# Nanobody variants against a bacterial PD-(D/E)XK nuclease superfamily protein

Target, a PD-(D/E)XK nuclease superfamily protein: MFYDDELVAQIFKKHKFYSFLEKREVDWRNIIFKKLLPDDSIYIIINNTFFIIECKFQQVAGSVDEKLQTCDFKKKQYQKLLSSLNMEVEYVYLLSDWFRKLEYRDVLDYIISVNCRYYFEYIPLQIFGLPISNL

Starting nanobody binder (numbered sequentially, not by an antibody scheme): QVKLQESGGGLVQPGGSLRLSCASSVPISSLDYMGWYRQAPGKQRELVAGIRSYGSTFYADSVKGRFTISRDDAKNTVFLQMNSLTTEDTAVYYCNAFRNDYEGQGDYWGQGTQVTVSS

Modelled complex:
């Protein structure tokens, strides 16, 4: 991603992550014993921070709230994988407005309690440290 | 509603220092992000520095090593220490916050404080 013809972010899909690690000489097979391949996820590298963005756009009730409870484990696995690269790791859910329903308040509080984040419908550019347009 | 009030701007000579403050009407521990943007006449508003709710900071390349963002949760205030100022730092400096909760999310902006670095 570019701003004023400068590279400001690297964005890639989940399958490219292990390729990224290998290019940086990270022997990931000796760090974790099962690949992490979260569905509907993208990775963003900005200013020495590695963001894992997992998208959830459920429109009916289901087991997704239980899946939202796994963010701490996944964040810690990414932290192990990226530790030799001395990068900060952020785990973020991008949620549809469906998740504003009262039934999700406890899991949303849990996400914050384990130093993960969530945003509804969009993630503000300020969180990434990116420029914003003049209003 | 989150109200942000900047202070500490003014006129300073090149090489000098200023400290900007941004007071929040709500606990800053409840805000996902606070930060500083600046806008010179005829230019787009640009990021200067930011601090995330868990303490992680970020700086524009043009200010790294000269500016330091910090927060004081007890005072509900975010600070920008600006050292080694140059004429290119002349701008209106705006405080920005982002609030996220189950009810909604959005940006809040202060009215700005003028920083003028005279040659």
């Amino acid at each position: 991603m570019f701003y004023d013809d400068e590279l400001v972010a690297q964005i890639f899909k989940k399958h490219k992550f292990y390729s990224f690690l290998e290019k940086r000489e990270v022997d990931w097979r000796n760090i974790i014993f099962k690949k992490l391949l979260p569905d509907d996820s993208i990775y963003i590298i900005i200013n020495n921070t590695f963001f894992i963005i997992e998208c959830k756009f459920q429109q009916v009730a289901g087991s997704v709230d239980e899946k939202l409870q796994t963010c701490d484990f996944k964040k810690k696995q990414y932290q192990k994988l990226l530790s030799s690269l001395n990068m900060e790791v952020e785990y973020v859910y991008l949620l549809s407005d469906w998740f504003r329903k009262l039934e999700y308040r406890d899991v949303l509080d849990y996400i914050i309690s384990v130093n993960c984040r969530y945003y509804f419908e969009y993630i503000p550019l300020q969180i990434f440290g990116l420029p914003i347009s003049n209003l | 509603q989150v109200k942000l009030q900047e202070s500490g701007g003014g006129l300073v000579q090149p090489g000098g220092s200023l400290r900007l403050s941004c007071a929040s009407s709500v606990p800053i521990s409840s805000l996902d992000y606070m930060g500083w943007y600046r806008q010179a006449p005829g230019k787009q508003r640009e990021l200067v520095a930011g601090i995330r709710s868990y303490g992680s900071t970020f700086y524009a390349d043009s200010v790294k090593g000269r500016f330091t963002i910090s927060r004081d949760d007890a005072k509900n205030t975010v600070f920008l220490q600006m050292n080694s100022l140059t004429t290119e730092d002349t701008a209106v400096y705006y405080c920005n916050a982002f609030r996220n909760d189950y009810e909604g999310q959005g940006d809040y902006w202060g009215q700005g404080t003028q920083v003028t670095v005279s040659s």

All structures and binding changes are computed predictions, not laboratory measurements.

## 1. Y102L

Y102L, in CDR3, is predicted to lower affinity. Binder Y102 lies against the target's helical residues R105, L108 and D109, hydrogen-bonds to D109, and bonds through its backbone to target R100. L102 cannot be placed reliably, so losing the ring and hydroxyl is only a plausible cause. The starting design remains the parent sequence.

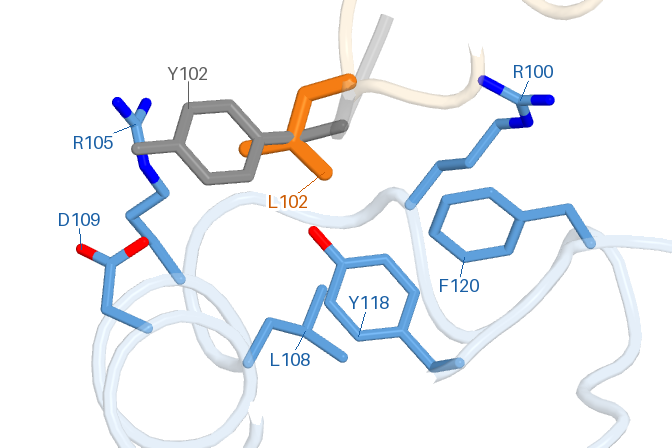
Y102L near target R100, R105, L108 and D109, with the old side chain gray, the new one orange and target residues blue. Throughout, dashed lines are the polar contacts of just the one model drawn; a bond that most other predictions lack is treated as absent in the text.

## 2. F98Y

F98Y, in CDR3, appears binding-neutral in the model. Binder F98 rests against target Y119, Y122 and P124. Tyrosine keeps the Y119 and P124 contacts and replaces packing against Y122 with a hydrogen bond, apparently an even exchange. The edit is not retained.

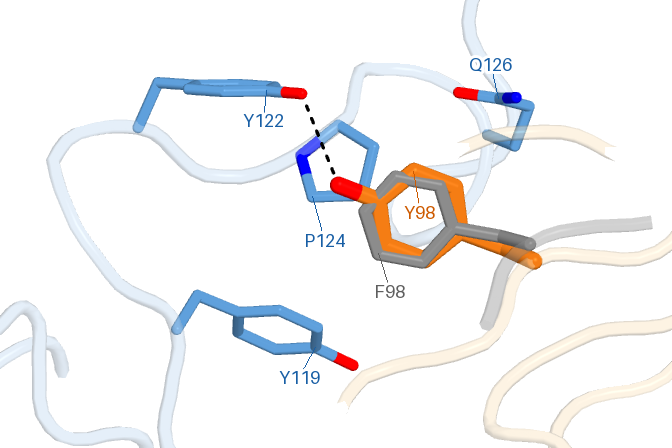
F98Y beside target Y119, Y122, P124 and Q126.

## 3. Y102E

Incorporating Y102E is expected to reduce affinity. Glutamate could in principle pair with target R105, but it lacks the ring that covers this helix and could repel target D109. Its modelled position is too uncertain to confirm either effect, and the parent sequence keeps Y102.

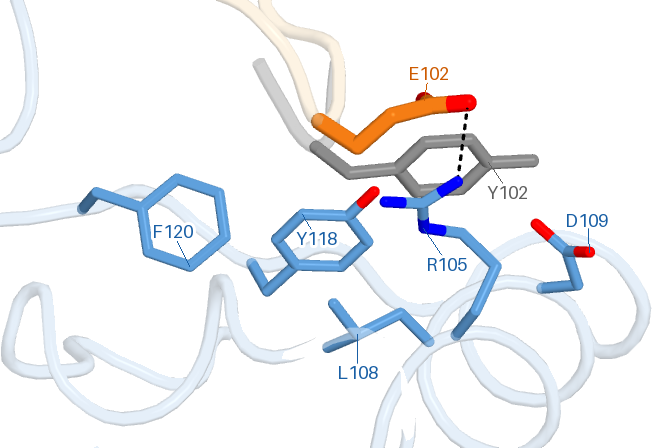
Y102E with target R105, L108 and D109.

## 4. I28L/F98E/E103R

Variant I28L/F98E/E103R has lower predicted affinity than the parent sequence. Binder position 28, in CDR1, has no stable target contact before or after. In CDR3, E98 keeps target P124 and hydrogen-bonds to target Q126 but leaves Y119 and Y122, while R103 forfeits the salt bridge from E103 to target R105. Binder D32 also loses its hydrogen bond to target Y119. No single edit can be blamed, and the set is discarded.

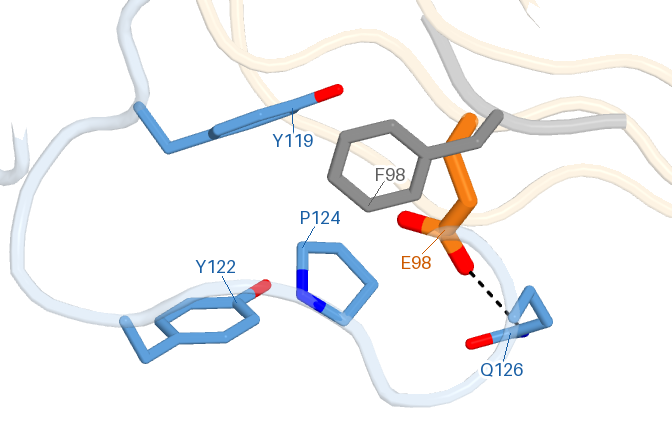
F98E among target Y119, Y122, P124 and Q126.

## 5. Y102I

Computationally, the binder carrying Y102I binds less favorably than the parent sequence. As with leucine and glutamate, no dependable geometry emerges to replace the tyrosine's contacts with target R105, L108 and D109. The two aliphatic replacements suggest that hydrophobicity alone is insufficient here. Y102 stays.

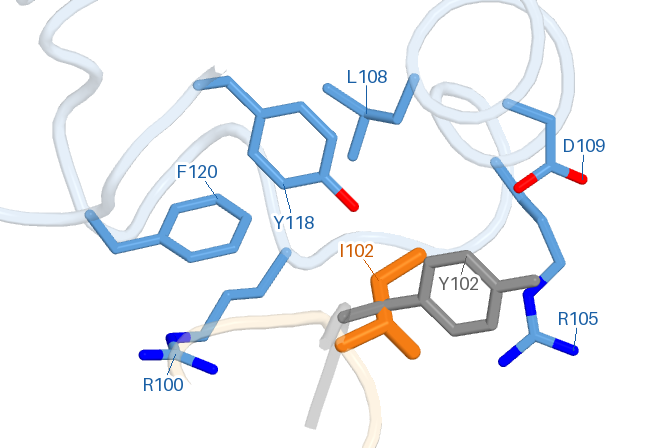
Y102I near target R100, R105, L108 and D109.

## 6. S53E

If S53E were made in CDR2, binding would be expected to weaken. The serine's hydrogen bond to target R117 becomes a salt bridge, but binder D32 loses its hydrogen bond to target Y119. The new ion pair may not repay that loss and the cost of confining a longer, charged side chain. The edit is dropped.

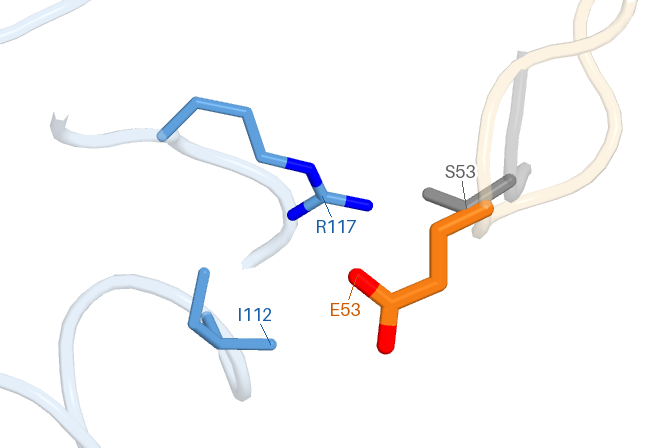
S53E beside target I112 and R117.

## 7. D101N

D101N, in CDR3, is predicted to make no real difference. Binder D101 only grazes target R100 and F120, and asparagine adds a similarly marginal approach to target Y118. Although binder Y102 loses its backbone hydrogen bond to target R100, the charge at this peripheral position seems unimportant. The parent sequence is unchanged.

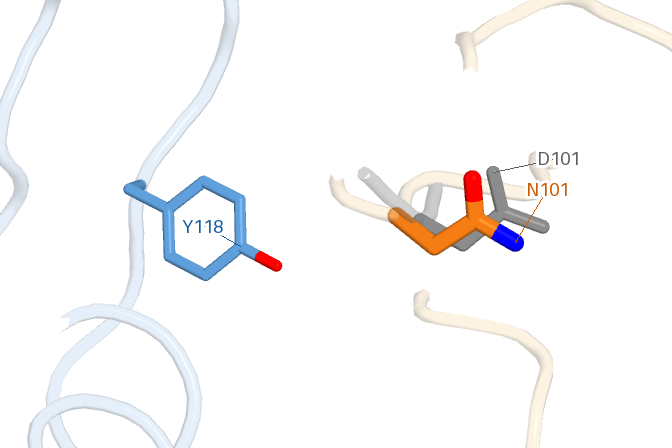
D101N next to target Y118.

## 8. F98V

F98V appears to help binding in the model. Valine gives up the ring's contacts with target Y119 and Y122, keeps P124 and gains Q126, while binder framework residue Y37 loses its contact with that glutamine. A compact, nonpolar side chain may fit better here, though the contacts alone do not explain the gain. This variant becomes the parent sequence.

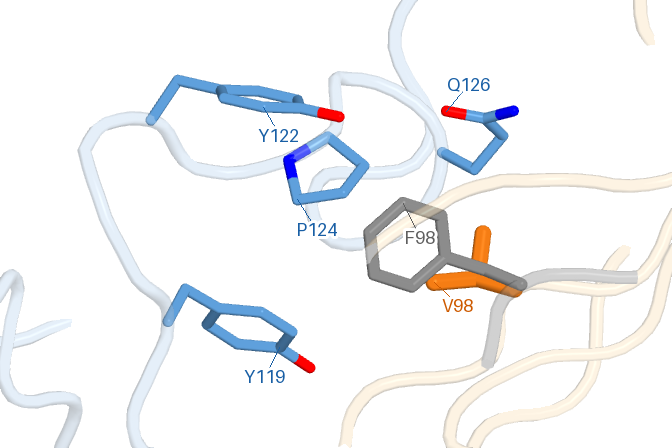
F98V with target Y119, Y122, P124 and Q126.

## 9. E103R

Incorporating E103R is not expected to alter affinity. In the current parent sequence, binder E103 merely brushes target R100, as does arginine, which may be why charge reversal is tolerated. Elsewhere, binder D32 gains a salt bridge to target R117 and binder Y102 loses its backbone bond to target R100. The edit is not carried forward.

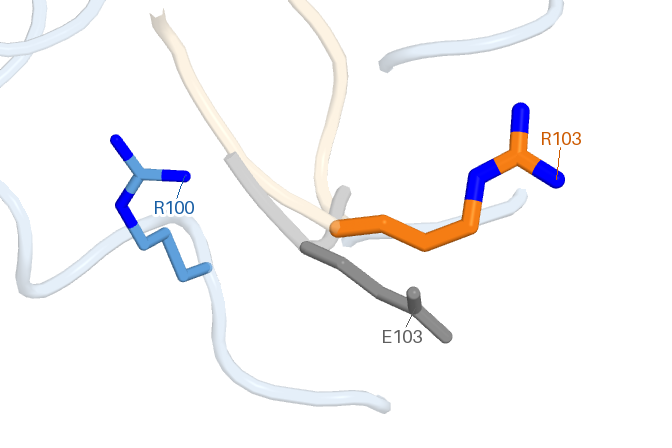
E103R near target R100.

## 10. D107P

Variant D107P, in CDR3, has far lower predicted affinity than the parent sequence. Binder D107 hydrogen-bonds to target Q126, which proline scarcely reaches. Binder N100 and Q105 also lose packing against target Y119 and Y122, respectively, and new contacts elsewhere do not compensate. Besides removing a hydrogen-bond acceptor, proline may distort the loop by restricting its backbone. D107 is kept.

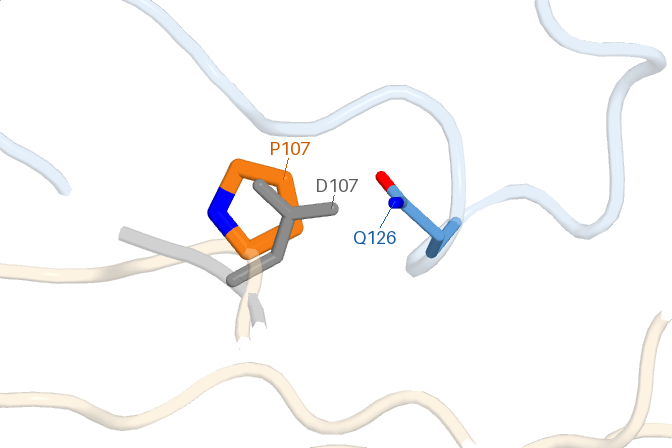
D107P beside target Q126.

## 11. D101N

Computationally, the binder carrying D101N, now alongside V98, binds comparably to the parent sequence. Asparagine again only skims target R100, Y118 and F120. Binder Y102 loses its contact with target L108 and its hydrogen bond to target D109, suggesting that not every tyrosine contact is essential. The edit is again set aside.

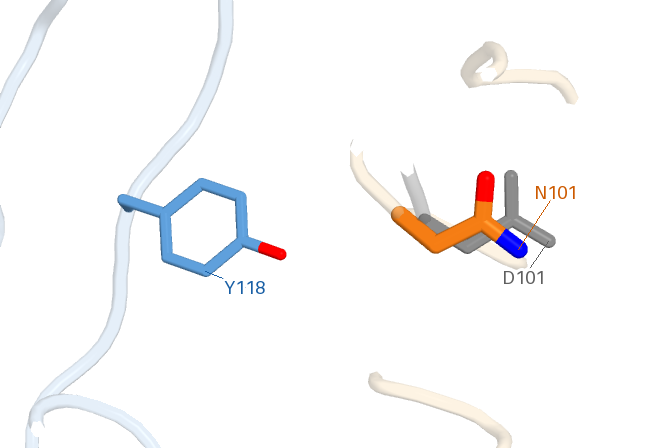
D101N with target Y118.

## 12. Y54S

If Y54S were made in CDR2, binding would be expected to improve. In the parent sequence, binder Y54 leans against target R117. Serine instead hydrogen-bonds to target E90, and binder S56 gains a bond to the same residue. Short hydroxyl side chains plausibly suit this carboxylate on a target strand better than a bulky ring does. Y54S joins F98V in the parent sequence.

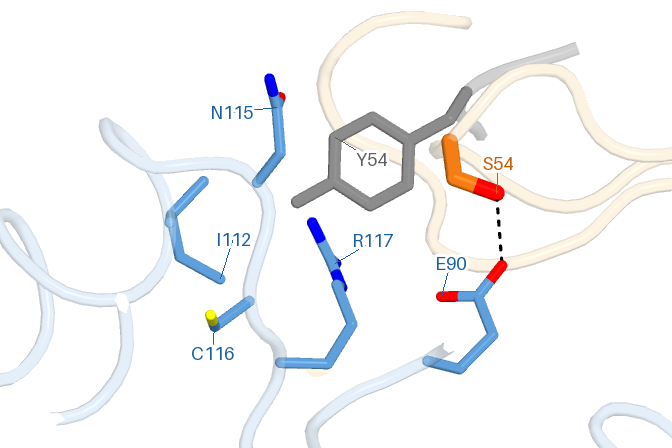
Y54S among target E90, N115 and R117.

## 13. Y33D/F58W/Q105N

Y33D/F58W/Q105N is predicted to cause a large loss in affinity. In CDR1, binder position 33 trades packing against target Q126 for contact with I127 and a salt bridge to R117. In CDR2, W58 keeps target G129 and adds target N47, while N105 in CDR3 preserves the glutamine's contacts.

However, binder S53 and S54 lose their hydrogen bonds to target R117 and E90, and binder R52 now lies near the like-charged R117. Disruption of this polar network may explain the result, although the edits are not separated. None is retained.

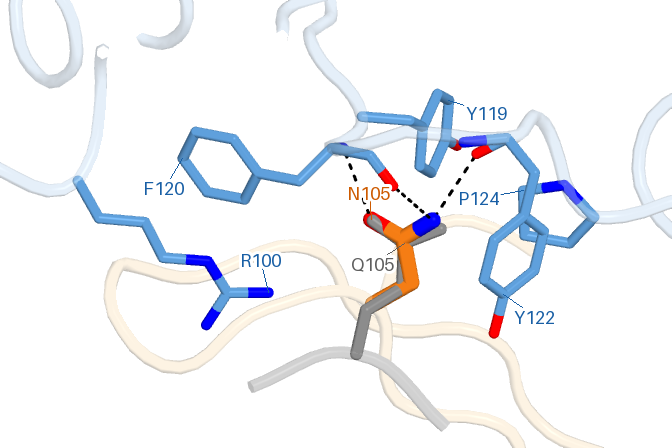
Q105N near target Y119, F120, Y122 and P124.

## 14. Q105E

Q105E appears to leave modelled binding unchanged. Binder Q105 contacts target Y119 and Y122 and hydrogen-bonds to the backbone of F120 and Y122. Glutamate, lacking the amide donor, only packs against and hydrogen-bonds to Y122. Binder N100 shifts from the backbone of target Y118 to that of F120 and Y122, which may compensate. The parent sequence keeps Q105.

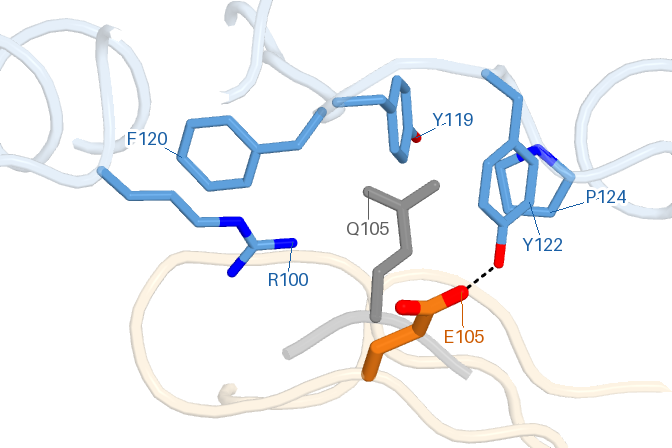
Q105E beside target Y119, F120, Y122 and P124.

## 15. D32W/S54G/Y102F

Incorporating D32W/S54G/Y102F is expected to reduce affinity sharply. In CDR1, W32 lies against target R117 and Y119 but loses the aspartate's salt bridge and hydrogen bond to them. Binder G54 gives up the bond to target E90. Binder F102 contacts target R100, R105 and L108, whereas the tyrosine in this parent sequence contacts only R105. Lost polar interactions probably outweigh the added packing, but individual contributions are unresolved. The set is discarded.

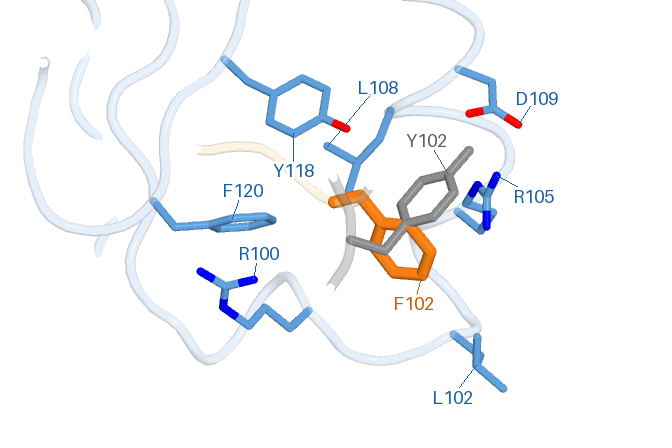
Y102F with target R100, R105, L108 and D109.

## 16. S53G/N100V/G104L

Variant S53G/N100V/G104L has higher predicted affinity than the parent sequence. Binder G53 still hydrogen-bonds to target R117, now through its backbone. In CDR3, V100 gives up the asparagine's bond to the backbone of target Y118 but extends packing from Y119 to Y118 and F120, an aromatic stretch suited to a nonpolar partner. Binder L104, like the glycine, hardly meets target R100, and binder Y102 regains packing against target D109. The broader packing may contribute, but no edit is isolated. All three are retained.

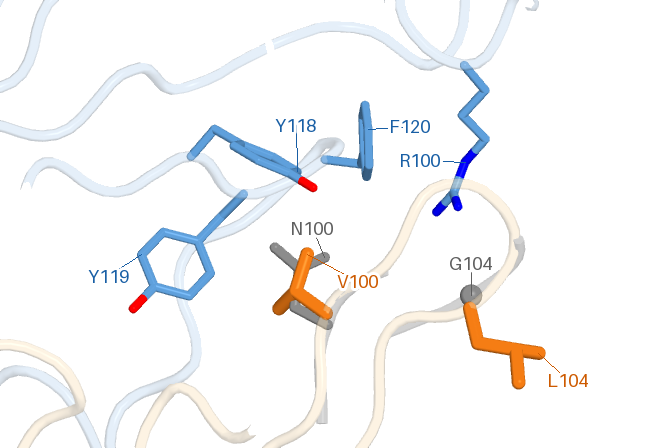
N100V and G104L near target R100, Y118, Y119 and F120.

## Final design and target preferences

The best design overall carries S53G/Y54S/F98V/N100V/G104L and is predicted to bind far better than the starting design, with moderate confidence in its interface.

Final sequence: QVKLQESGGGLVQPGGSLRLSCASSVPISSLDYMGWYRQAPGKQRELVAGIRGSGSTFYADSVKGRFTISRDDAKNTVFLQMNSLTTEDTAVYYCNAVRVDYELQGDYWGQGTQVTVSS

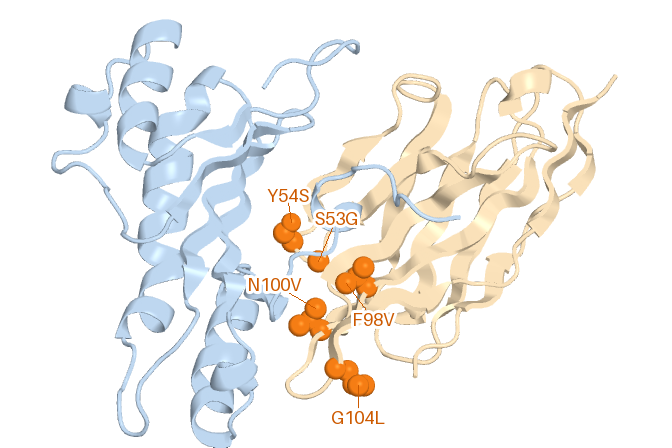
The final complex, with the target pale blue, the binder pale orange and side chains that differ from the start as orange spheres.

The predictions favor an interface carried largely by CDR3. Binder Y102 covers the target helix at R105, L108 and D109. Compact nonpolar side chains suit binder position 98, against target P124 and Q126, and possibly position 100, against target Y118 to F120. Binder Q105 bonds to the target backbone, with glutamate tolerated, and binder D107 supplies an acceptor for target Q126. Framework residues Y37, L47 and W109 pack against target loop residues but are untested.

In CDR2, the predictions favor small residues that preserve hydrogen bonding: serine or glycine at 53 for target R117, and serines at 54 and 56 for target E90. Peripheral binder positions 101 and 103 tolerate the charge changes tried singly.

The predictions disfavor aliphatic or acidic replacements at binder position 102, proline at 107, glutamate at 53, and combinations that disturb the polar contacts around target R117 and E90, even when they add a salt bridge or a larger ring.